# Mutating a nanobody against archaeal ribosomal protein eL33

The target is eL33, an archaeal protein of the large ribosomal subunit: MEGIIKNYRRGRHTQNVRQAIIKVPNVKTKAQAFGLVGKKVRYTTSSGKIISGKIVDAHGDTGAVRAIFEKGLPGQAIGAKVEISE

The starting binder is a 117-residue nanobody: QVQLVESGGGLVQSGDSLRLSCTASGRISDFLLIGWYRQAPGKRRELVADIDDDDDTNYADSVKGRFTISRDNTKDTVYLQMNSLKPEDTAVYYCNAISRRDLELYWGKGTQVTVSS

The site spans a strand surface carrying the target's Lys54, Val56, Arg66 and Ile68, along with loop residues such as Arg18 and Glu70. Numbering runs sequentially along each chain and follows no antibody scheme. All structures and binding effects here are computed, and none is measured. Each round mutates the best design so far, called the template.

## Round 1: Thr57→Ile

Once Thr57→Ile is in CDR2, predicted affinity is about the same. Both residues hydrogen-bond to the target's Arg9 through their backbone, which probably explains why the side chain matters little. Thr57 stays.

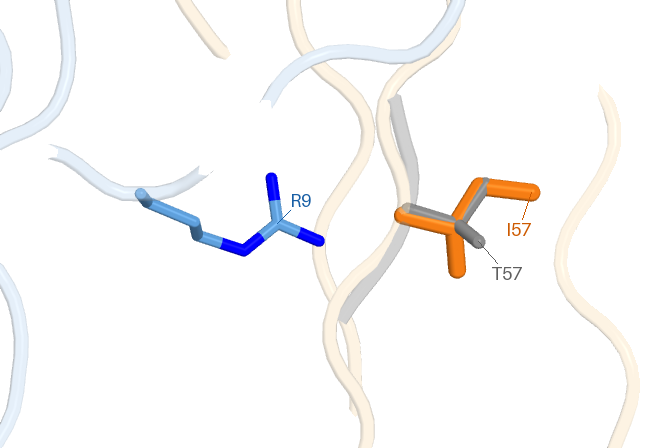
Thr57→Ile beside the target's Arg9, with the old side chain gray, the new one orange and target residues blue. Dashes in these pictures mark polar contacts in a single prediction; a bond that most other predictions lack is treated as absent in the text.

## Round 2: Asp52→Tyr

Changing CDR2 by Asp52→Tyr brings a decline in predicted binding. Aspartate hydrogen-bonds to the target's Asn16 and Gln19. The tyrosine variant cannot be placed reliably on the target, so its contacts are unknown, though the ring may be too bulky here. The template is unchanged.

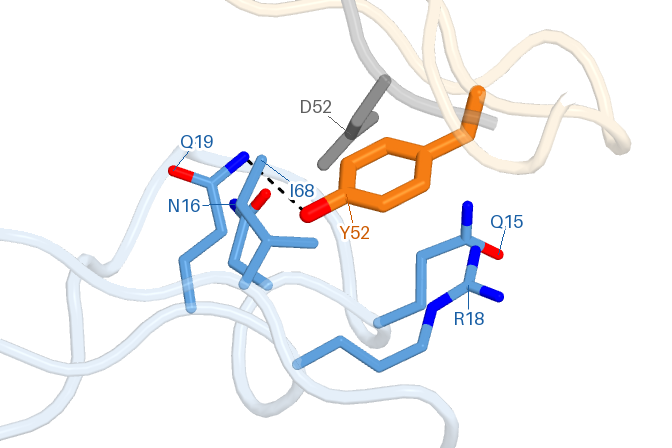
Asp52→Tyr with the target's Asn16, Arg18, Gln19 and Ile68.

## Round 3: Ile98→Tyr

With Ile98→Tyr installed in CDR3, the nanobody is predicted to be an inferior binder. Isoleucine rests against the target's Lys54, whose long hydrocarbon stem can serve as a nonpolar surface. The modelled complex with tyrosine is too uncertain to interpret, so poor fit is only a guess. Ile98 stays.

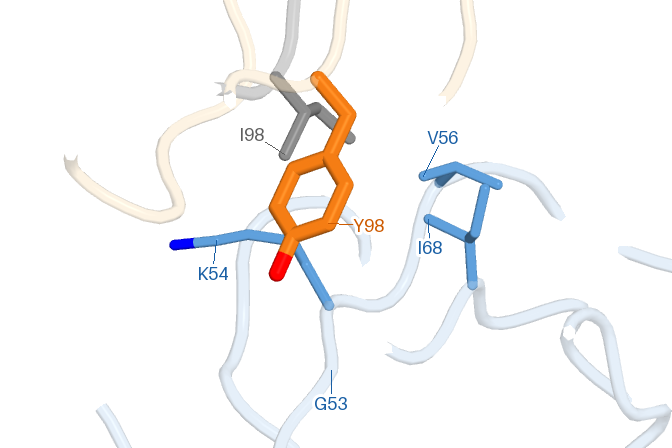
Ile98→Tyr with the target's Gly53, Lys54, Val56 and Ile68.

## Round 4: Leu33→Tyr

Within CDR1, Leu33→Tyr increases computed affinity. Both side chains lie against the target's Val56 and Ile68, and the broader ring plausibly covers this hydrophobic patch more fully. Elsewhere, the binder's Tyr37 now meets the target's Phe34, and its Leu103 reaches Glu70. This variant becomes the template.

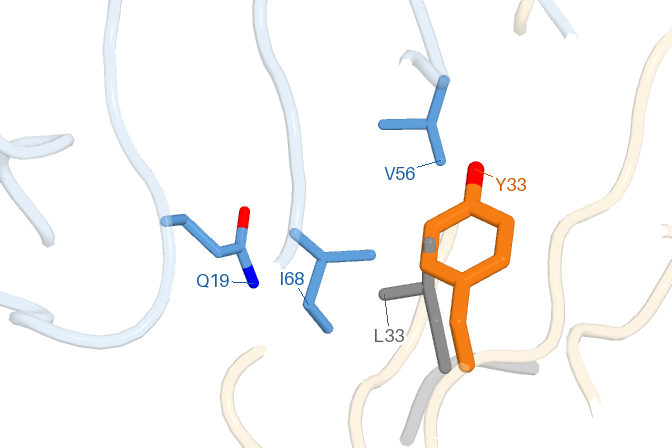
Leu33→Tyr with the target's Gln19, Val56 and Ile68.

## Round 5: Ser29→Thr

The Ser29→Thr variant is essentially no different from the template in predicted binding. Neither residue at this CDR1 position touches the target consistently. The contact between the binder's Leu103 and the target's Glu70 disappears at no evident cost. Ser29 stays.

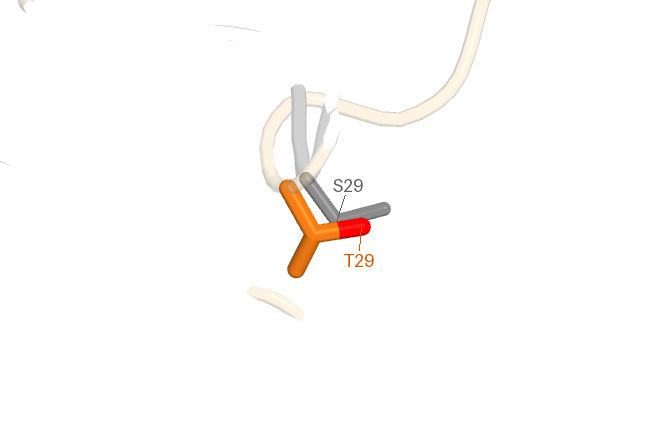
Ser29→Thr, with no target residue near enough to draw.

## Round 6: Asp52→Leu

Asp52→Leu leaves the nanobody a stronger binder in the prediction. Aspartate's hydrogen bonds to the target's Asn16 and Gln19 give way to leucine nestling against Gln19 and Ile68. A medium-sized nonpolar residue seems to suit the edge of the hydrophobic patch, avoiding both the cost of burying a charge and the bulk of tyrosine.

The binder's Thr57 loses its backbone bond to Arg9, while its Arg100 is no longer close to the target's like-charged Arg18, which may help. Leu52 joins the template.

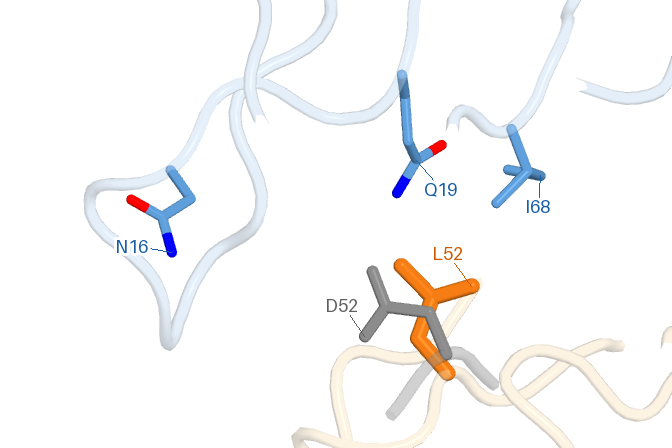
Asp52→Leu with the target's Asn16, Gln19 and Ile68.

## Round 7: Tyr33→Gly

Once Tyr33→Gly is in the sequence, predicted affinity is far lower. Glycine has no side chain to cover the target's Val56 and Ile68. The binder's Asn58 gains contacts with Gln19 and Arg66, but its Arg100 also returns to the vicinity of Arg18. The order tyrosine, leucine, glycine suggests that position 33 rewards coverage of the patch. Tyr33 stays.

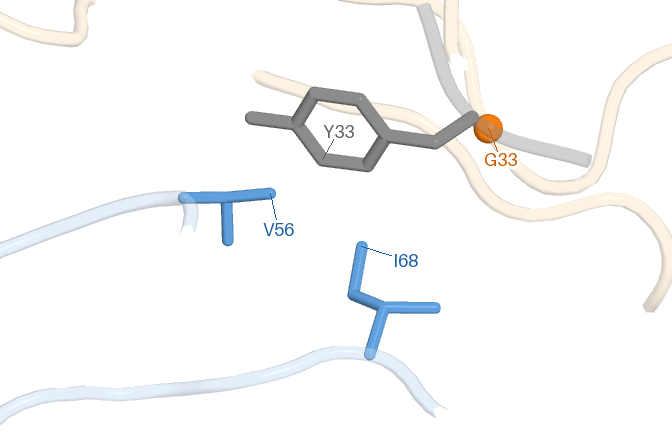
Tyr33→Gly with the target's Val56 and Ile68.

## Round 8: Leu103→Tyr

Changing CDR3 by Leu103→Tyr brings a steep decline in predicted binding. Leucine sits against the target's Ser52 and Gly53, and its backbone hydrogen-bonds to Lys54. Tyrosine keeps that bond but trades the side-chain contacts for Glu70, which it touches and hydrogen-bonds to. The close fit over the small strand residues appears to be worth more than the new polar contact. Leu103 stays.

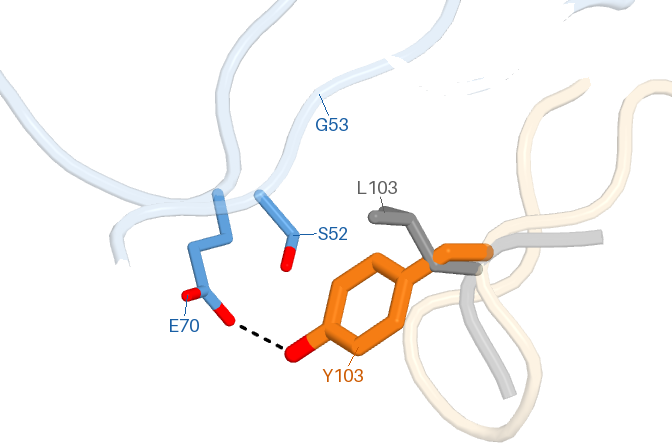
Leu103→Tyr with the target's Ser52, Gly53 and Glu70.

## Round 9: Leu105→Met

With Leu105→Met installed in CDR3, the design is expected to be a superior binder. Leucine leans on the target's Lys54, whereas methionine settles against Val37 and Gly38. Its longer, unbranched chain probably reaches nonpolar surface that leucine cannot. The binder's Asn58 also gains contact with Arg66. Met105 is carried forward.

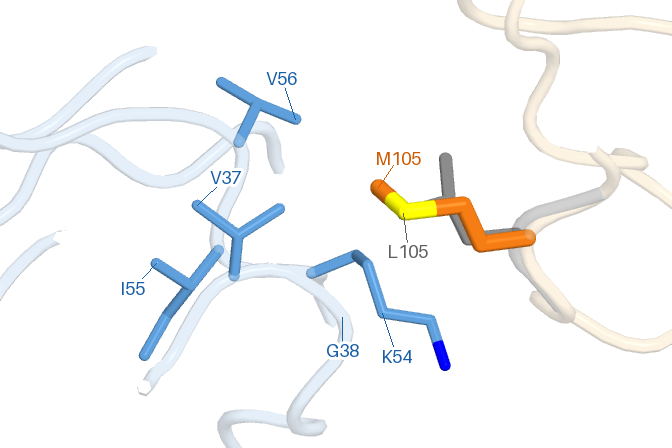
Leu105→Met with the target's Val37, Gly38 and Lys54.

## Round 10: Leu32→Phe

Within CDR1, Leu32→Phe decreases computed affinity. In the template, leucine touches the target's Glu70, while phenylalanine touches both Glu70 and Ile68. The added contact does not explain the loss, though a rigid ring may fit awkwardly. Leu32 stays.

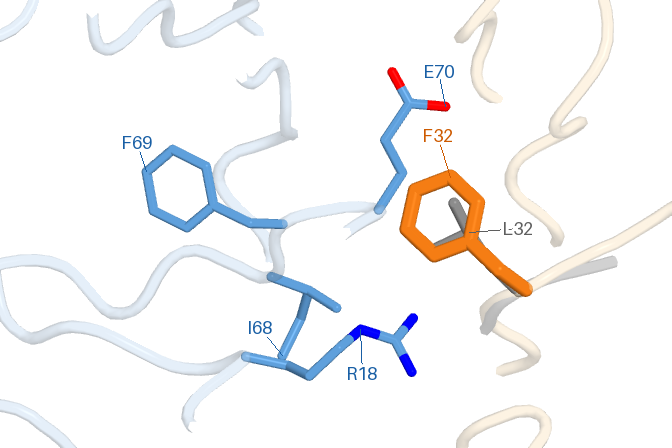
Leu32→Phe with the target's Arg18, Ile68 and Glu70.

## Round 11: Leu32→His

The Leu32→His variant is predicted to bind more weakly than the template. Histidine gives up the contact with the target's Glu70 and hydrogen-bonds to Arg18, while the binder's Arg45 gains contact with Phe34. Since a polar ring and a nonpolar ring both fall short, this position may prefer leucine's aliphatic shape. The template is unchanged.

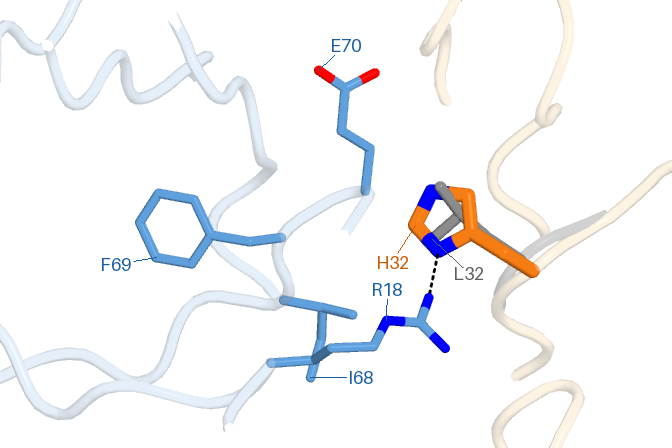
Leu32→His with the target's Arg18, Ile68 and Glu70.

## Round 12: Arg101→Lys

Arg101→Lys leaves an about equally good binder in the prediction. This CDR3 mutation preserves the positive charge, and neither side chain engages the target steadily. Arg101 stays.

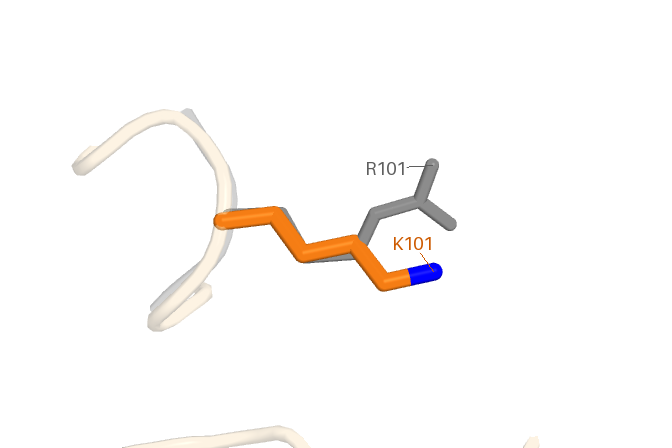
Arg101→Lys, with no target residue within drawing range.

## Round 13: Ile98→Asn

Once Ile98→Asn is in place, predicted affinity is much lower. Asparagine still touches the target's Lys54, so the partner is the same but the chemistry differs. An amide is probably a poor match for the lysine's hydrocarbon stem. Together with the tyrosine result, this suggests a need for a compact nonpolar residue. Ile98 stays.

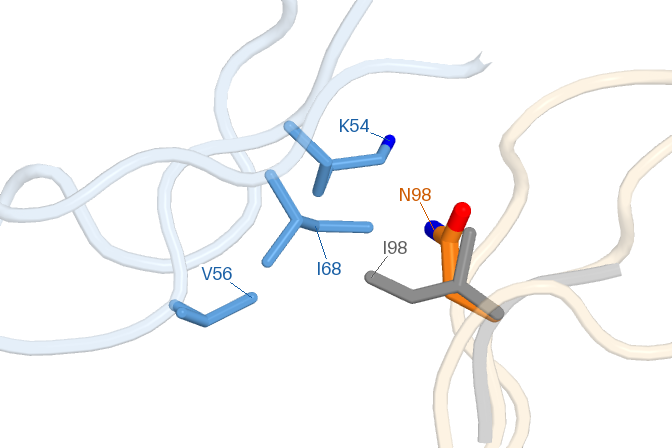
Ile98→Asn with the target's Lys54, Val56 and Ile68.

## Round 14: Ile34→Val

Changing CDR1 by Ile34→Val brings no real change in predicted binding. Although it neighbours Tyr33, position 34 has no lasting target contact with either residue, so trimming one carbon plausibly leaves the interface alone. Ile34 stays.

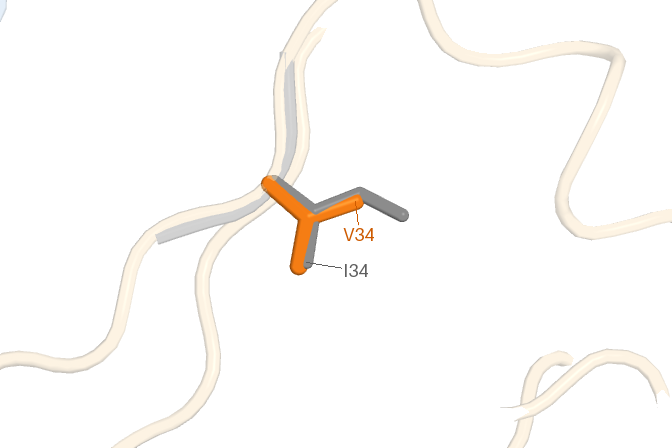
Ile34→Val, with no target residue close enough to show.

## Round 15: Arg100→Lys

With Arg100→Lys installed in CDR3, the design is modelled as a roughly equivalent binder. Arginine is already clear of the target's Arg18 in this template, and lysine finds no steady partner either. Arg100 stays.

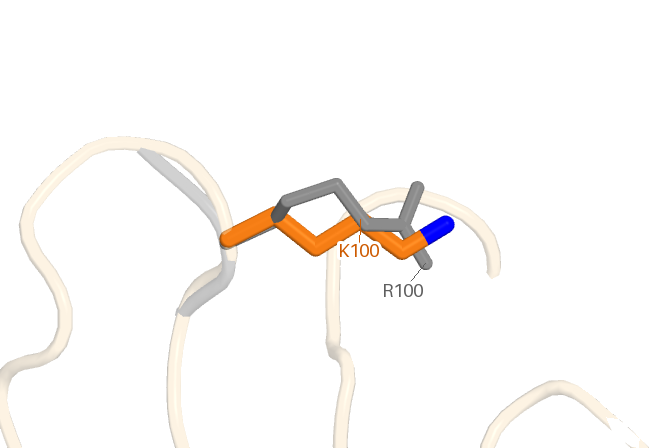
Arg100→Lys, with no target residue nearby to draw.

## Round 16: Glu104→Asp

Within CDR3, Glu104→Asp does not appreciably alter computed affinity. Glutamate forms a salt bridge with the target's Lys40, while the shorter aspartate loses it and only grazes Lys54. That bridge apparently contributes little, as is common for charge pairs exposed to water. Glu104 stays.

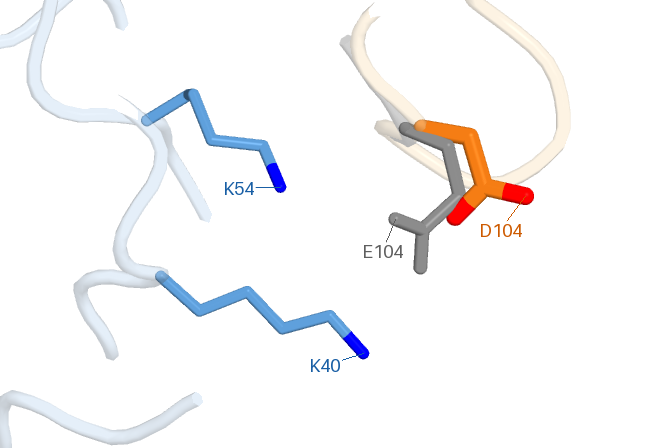
Glu104→Asp with the target's Lys40 and Lys54.

## The resulting design

The best design overall carries Leu33→Tyr + Asp52→Leu + Leu105→Met: QVQLVESGGGLVQSGDSLRLSCTASGRISDFLYIGWYRQAPGKRRELVADILDDDDTNYADSVKGRFTISRDNTKDTVYLQMNSLKPEDTAVYYCNAISRRDLEMYWGKGTQVTVSS

It is predicted to bind far better than the starting nanobody, and its interface is modelled with confidence.

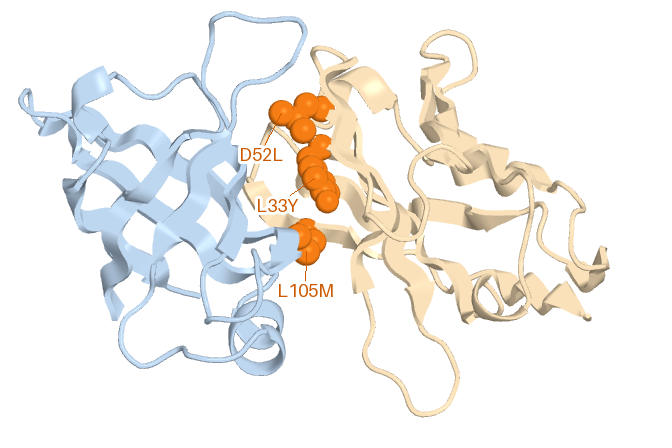
The whole final complex, with the target pale blue, the binder pale orange and the mutated side chains as orange spheres.

## What this target wants from a binder

The predictions favor well-fitted nonpolar contacts. The target's Val56 and Ile68 are best covered by a broad ring at binder position 33, with leucine at 52 beside Gln19 and Ile68. In CDR3, the preferred residues are isoleucine at 98 against Lys54, leucine at 103 by Ser52, and methionine at 105 reaching Val37 and Gly38. Position 32, next to Glu70, does best with leucine among the residues tried.

Polar contacts surround this core. The binder's Asp50 and Asp53 pair with the target's Arg66 and Arg18, and its Tyr37 hydrogen-bonds to the backbone of Val56, though none of these is tested by mutation. Conservative changes at 29, 34, 100, 101 and 104 make little predicted difference, as does isoleucine at 57.

The models argue against stripping the side chain from 33, putting a polar residue at 98, or placing the tested rings at 32, 52, 98 and 103. They also disfavor trading a snug nonpolar contact for a new hydrogen bond.